Side-chain changes in a nanobody modelled against a Duganella plasmid maintenance system killer protein

The starting design was a nanobody (VHH) that lay against a largely helical surface of its target, a plasmid maintenance system killer protein from Duganella, possibly represented by just one domain. All structures were computed, and every verdict on binding reflects a prediction about the interface rather than a measurement.

Target sequence: MSFQAKEIRHKGLQRFWNSAGKDTSGISASKAKVTRAILVHLHTARSLDDLRGGLGVSKNFKQLSGHACRYSIEVNANWRITFDCADPHSGELTNIDLEDLHRRGGAKRH

Starting design: DVQLQESGGGLVQAGGSLRLSCAASGSVSSFQVMGWWRQAPGKEREFVARIFDDGDTFLADSVKGRFTISIDSAENTLALQMNRLKPEDTAVYYCFAFSSSSYWGQGTQVTVSS

Structure prediction before any mutation:
Amino acid sequence: MSFQAKEIRHKGLQRFWNSAGKDTSGISASKAKVTRAILVHLHTARSLDDLRGGLGVSKNFKQLSGHACRYSIEVNANWRITFDCADPHSGELTNIDLEDLHRRGGAKRH
Amino acid sequence: DVQLQESGGGLVQAGGSLRLSCAASGSVSSFQVMGWWRQAPGKEREFVARIFDDGDTFLADSVKGRFTISIDSAENTLALQMNRLKPEDTAVYYCFAFSSSSYWGQGTQVTVSS
């Protein structure tokens, strides 16, 4: 209940989610397992604190600098799933994206 | 409407083992993911383990190497094998399932004595 599929801005990530993980054509196939685990966690979380505390794959959850409501979760050293959370208690997430962050410690909004 | 019912909880000495089971009223194969979460007194509910419909599993770092999650399609159950239990594992354990909606069991108490 944390997000609608239309809020996934990265088209390969959206196809991946809509296919329940079967269509990896637009993402890294070697990262499909962890990507799916993150998306399921995002979709099933109850709050921002639950998102922060409930991951079984990555602990590199952080708020992006220069953004009041945007966060990231590490897929691997180079790639993160990013999202907006305007209400930390509702768990409704928007503007979900897959971003390459390897040049800096935080994601740029695009 | 999906109903989940946990069983197998109880009191065990540190170093011991328990096996939790979760029965579902619908087919376990119809869920995208099933799993276990736990809540210790005065703490937030925390992730323990999950298993996806393709058989892939994820475990929390605190239980890796000690706990195993599995689905028994013939018995229509989700299981959590818990070995080398520690007092820190004392909690109510909740079965979880997700497809288009989230479903939670009522929980089963696990108590690990020192």

Residues are numbered sequentially along each chain, without an antibody numbering scheme. In the binder's CDR1, Q32 rested on target A20 and R36, and V33 on V40. In CDR2, F52 covered target R36, A37 and V40, D53 formed a salt bridge with R36, D56 lay against K33, and F58 met A37. F98 in CDR3 packed against target W17 and H43. From the framework, F47 touched target G54, while R45 sat beside the likewise positive R46. Each round changed the best design so far, called the reference, and was compared with it.

Round 1 combined F52L, D56S and F58Y in CDR2 and underperformed in silico. It altered the side chains lying on target K33, R36, A37 and V40, and no reliable binding pose emerged. Reduced coverage of this helix was a possible cause, but the changes could not be separated.

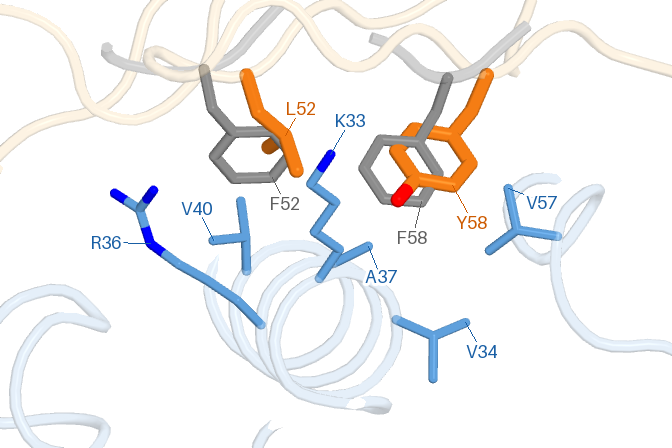
F58Y and F52L are shown near target R36, A37 and V40, with old side chains gray, new ones orange and target residues blue. Throughout, dashed lines are the polar contacts of just the one model drawn; the text follows the consensus of the predictions, so the two can differ.

In round 2, F58G alone underperformed the reference in silico. Glycine removed the ring that had touched target A37, and the binder could not be placed with confidence. Losing the whole side chain may have cost packing or made the backbone too flexible.

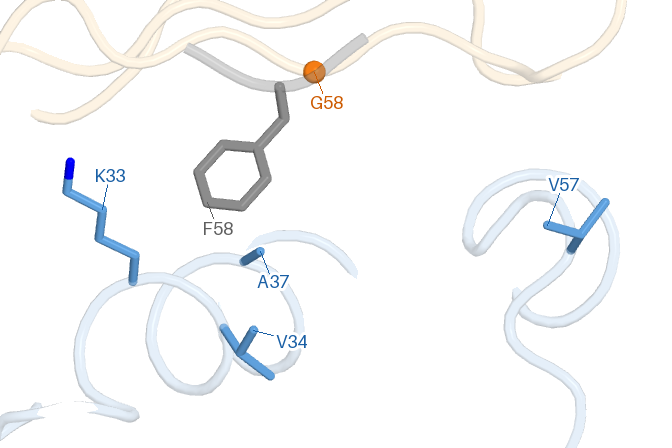
F58G is shown with target K33, V34, A37 and V57.

T57I, L59F and F98G followed in round 3, and the variant underperformed computationally. Binder T57 had made no lasting contact and L59 had only grazed target G56, whereas F98 had packed on W17 and H43. That made the missing ring the likeliest explanation, though the new pose was too uncertain to confirm it.

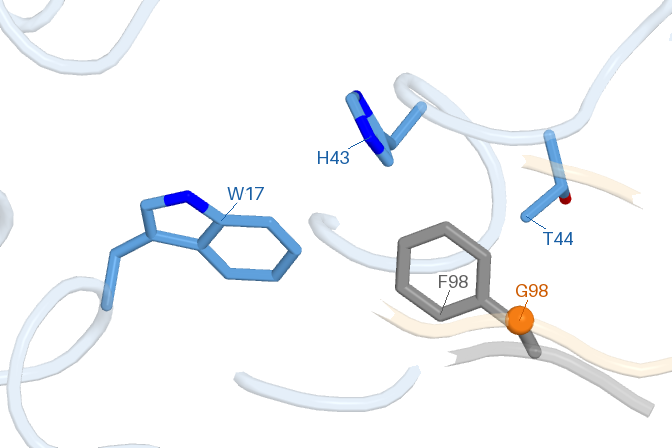
F98G is shown with target W17, H43 and T44.

Round 4 introduced D53S, which underperformed in silico. Serine is polar but uncharged and cannot reproduce the aspartate's salt bridge with target R36. No dependable pose was found, suggesting that the charge mattered.

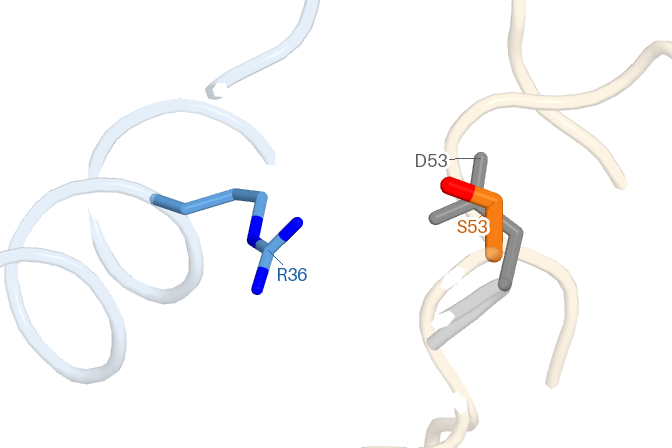
D53S is shown beside target R36.

With D56K, F58L and F98R, round 5 underperformed in the calculations. These changes put a positive charge where the binder had met target K33, and replaced the rings on A37 and on W17 and H43. Repulsion and poorer packing were both plausible, but the arrangement of the complex was unresolved.

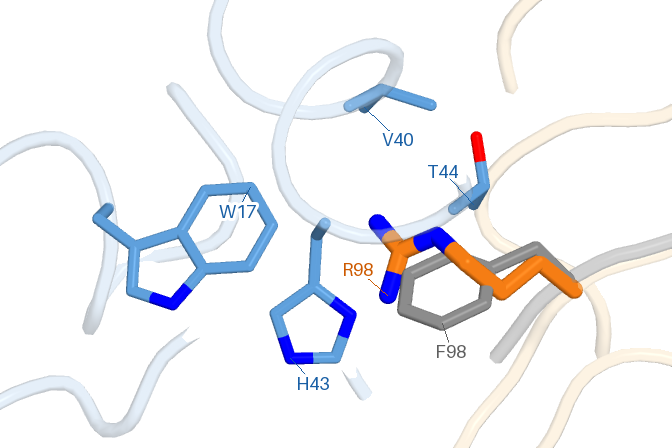
F98R, overlaid on the reference pose, is shown with target W17, V40, H43 and T44.

Round 6 brought Q32D, F58L and F96N, and the result underperformed in silico. Binder Q32 had rested on target A20 and R36, F58 had met A37, and F96 in CDR3 had only brushed T44. Aspartate might have been expected to suit the nearby arginine, but no convincing pose formed, and the earlier contacts did not single out a cause.

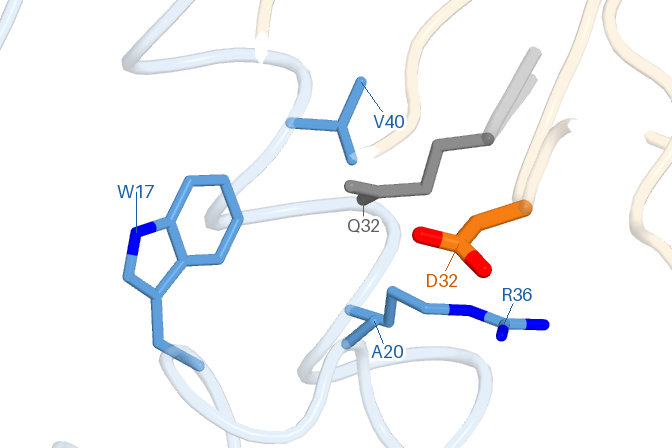
Q32D is shown with target W17, A20, R36 and V40.

The pair Q32K and F58Q, in round 7, underperformed the reference computationally. Lysine brought a positive charge to a position next to target R36, and glutamine replaced the ring on A37. With the pose in doubt, repulsion from the arginine remained only a possibility.

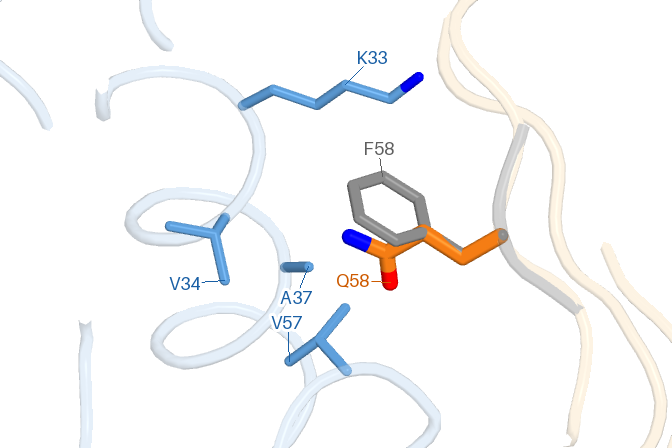
F58Q, overlaid on the reference pose, is shown with target K33, V34, A37 and V57.

In round 8, D53L underperformed in silico. Leucine is close to aspartate in shape but cannot pair with target R36, and no trustworthy pose was obtained. Taken with D53S, this pointed to a need for negative charge at this position.

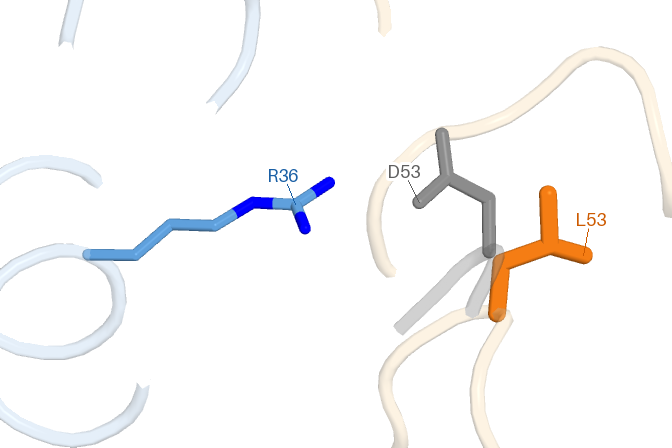
D53L is shown beside target R36.

Round 9 joined F52D to F96L and underperformed in the modelling. Binder F52 had covered target R36, A37 and V40, while F96 had scarcely reached T44. The pose was uncertain, but placing a charge against nonpolar A37 and V40 probably cost more than any attraction to R36 could repay.

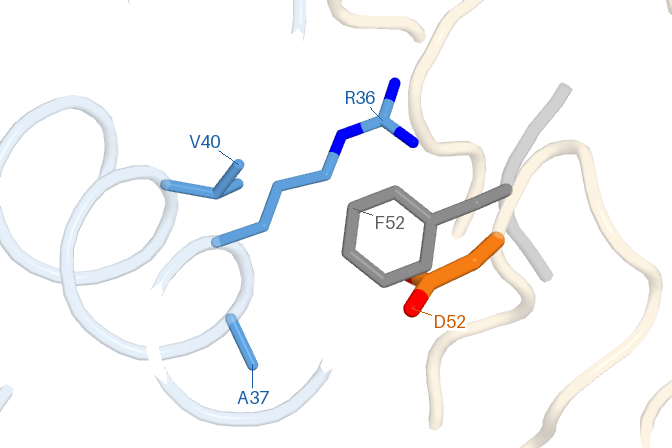
F52D is shown with target R36, A37 and V40.

Q32W and F96S were made in round 10, and together they outperformed the reference in silico. Tryptophan kept the glutamine's contacts with target A20 and R36, extended to W17, G21 and V40, and hydrogen-bonded to the A20 backbone. Its broad ring and NH group appeared well suited to this mix of nonpolar surface and accessible backbone. Binder S96 made no persistent contact. Elsewhere, binder D53 gained a salt bridge with target K22, and D56 with R36. The tryptophan was the likelier contributor, although it was not tested alone. Both changes passed into the new reference.

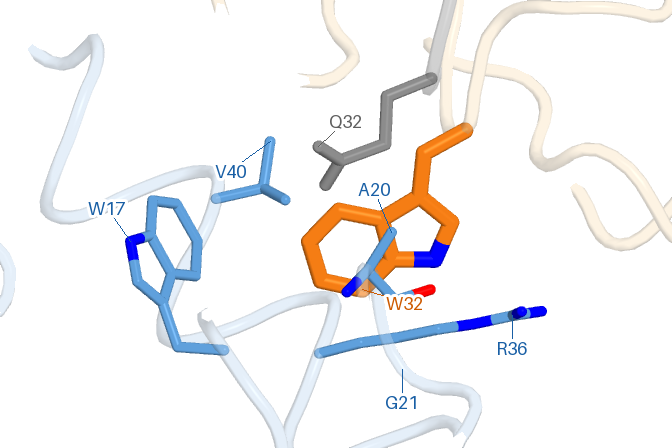
Q32W is shown with target W17, A20, G21, R36 and V40.

Round 11, with W32N, F52W and D56W, underperformed by a wide margin in silico. It shrank the side chain spanning target W17 to V40, enlarged the ring over R36, A37 and V40, and removed an acid paired with R36. Any of these could have accounted for the lack of a credible pose.

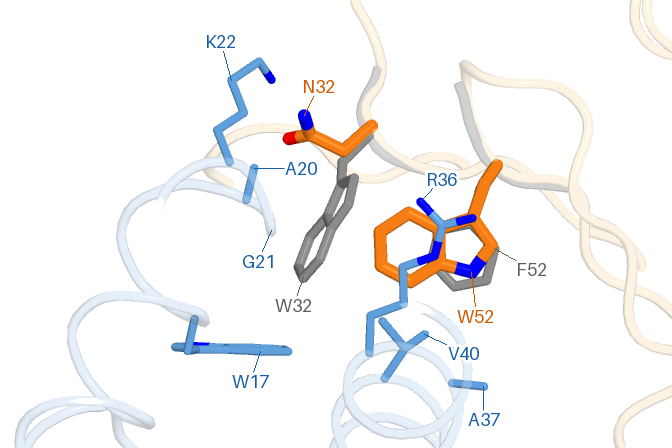
F52W and W32N, overlaid on the reference pose, are shown with target W17, A20, R36, A37 and V40.

F52L was tested by itself in round 12 and greatly underperformed the reference computationally. Leucine kept the position hydrophobic, yet the model no longer settled on a pose. The shape of phenylalanine therefore seemed important against target R36, A37 and V40, consistent with the results of variants containing aspartate or tryptophan there.

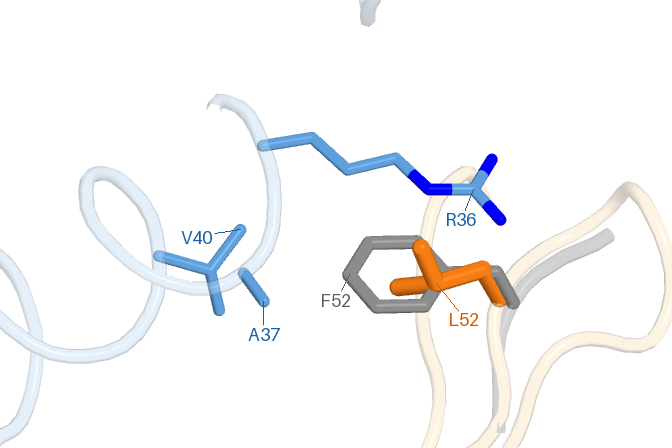
F52L, overlaid on the reference pose, is shown with target R36, A37 and V40.

In round 13, F58N outperformed in silico and became the reference. The phenylalanine had by then been touching target A37 and V57, and asparagine retained only V57, so the contacts did not explain the gain. A short polar side chain may have fitted this spot better than a ring or no side chain at all. However, glycine had been tested on the starting design, and tyrosine, leucine and glutamine only alongside other changes.

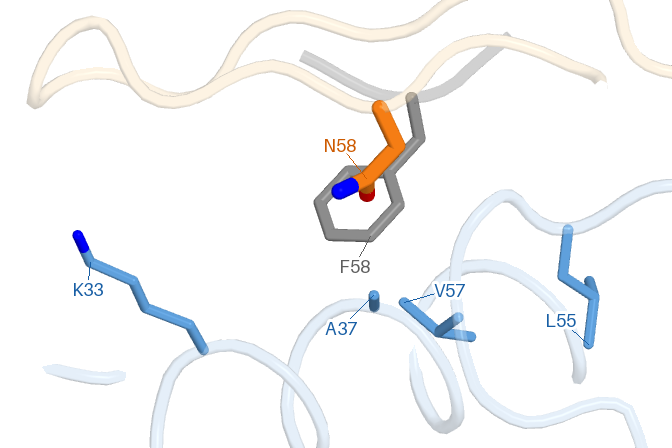
F58N is shown with target K33, A37, L55 and V57.

Round 14 combined D56E, S96F and S102L, and it far outperformed the reference in silico. Binder E56 kept the packing on target K33 and the salt bridge with R36, and now also paired with the charge of K33, presumably through its longer reach. The restored F96 packed on target V40 and T44, where serine had held no contact. L102 in CDR3 settled against target H43 and T44, which serine had only skimmed. Framework W37 also gained a hydrogen bond to target T44 and packing on A45 and D50. Better charge pairing and fuller coverage of the helix may both have helped, but their shares were unknown. All three changes were carried forward.

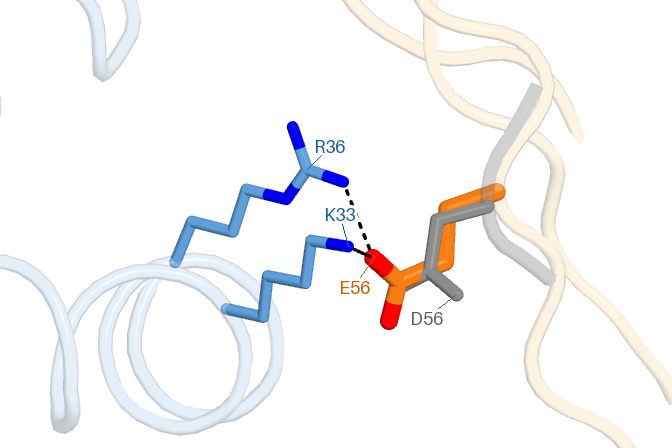
D56E is shown with target K33 and R36.

D54Y and F98I, in round 15, underperformed heavily in the calculations. In the reference, binder D54 formed a salt bridge with target R36, and F98 lay on W17 and H43. Tyrosine lacks the charge and isoleucine the flat ring, so either could explain why no firm pose was found.

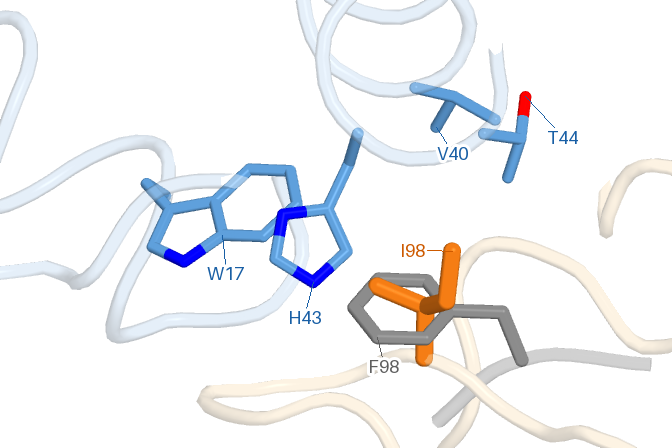
F98I is shown with target W17, V40, H43 and T44.

Round 16 made D54H, F96L and F98L, and this variant markedly underperformed in silico. It removed the same acid from target R36, along with the rings on V40 and T44 and on W17 and H43. The binder's placement was unreliable. Leucines may have covered this surface less well, but that effect could not be separated from the lost charge.

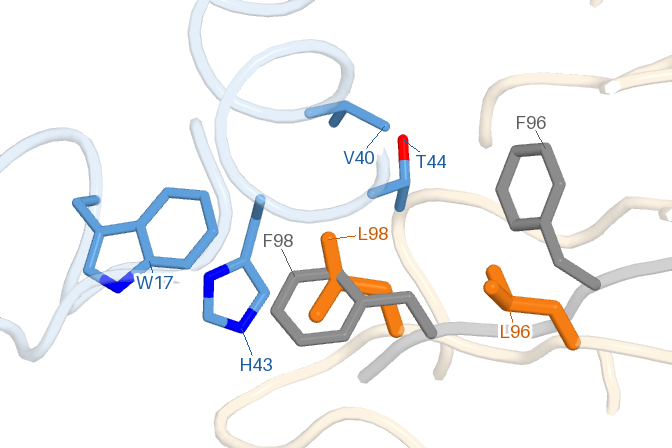
F98L and F96L are shown with target W17, V40, H43 and T44.

The best design overall came from round 14. It differed from the start by Q32W, D56E, F58N and S102L, far outperformed it in silico, and had a confidently predicted interface.

Final design: DVQLQESGGGLVQAGGSLRLSCAASGSVSSFWVMGWWRQAPGKEREFVARIFDDGETNLADSVKGRFTISIDSAENTLALQMNRLKPEDTAVYYCFAFSSSLYWGQGTQVTVSS

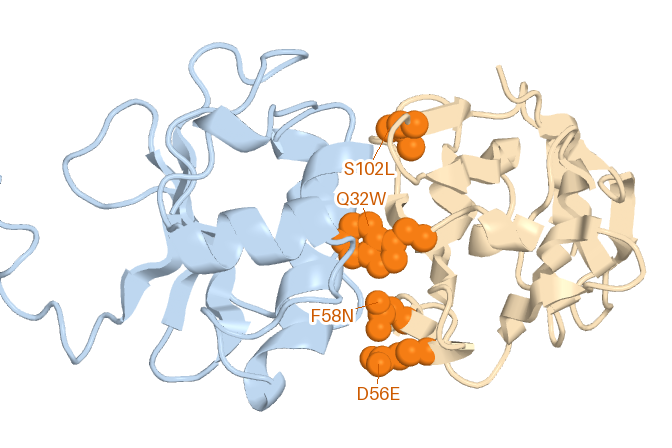
The final complex is shown with the target pale blue, the binder pale orange and the side chains that differ from the start as orange spheres.

The predictions favored broad hydrophobic coverage of the target's helical face. Binder W32 spanned target W17, A20, G21, R36 and V40, F52 covered R36 and V40, and F96, F98 and L102 together covered W17, V40, H43 and T44. They also favored acids facing the target's basic residues, with binder D53 at K22, D54 at R36, and E56 at both K33 and R36. At binder position 58, beside target V57, asparagine was preferred to phenylalanine. The unchanged binder residues W37, F47 and R50 added contacts around target H41, T44 and L55.

Single changes argued most directly against leucine at binder position 52, loss of the acid at 53, and glycine at 58. Evidence from combined changes, which was less certain, argued against replacing W32, D54 or F98, and against positive charges facing target K33 and R36.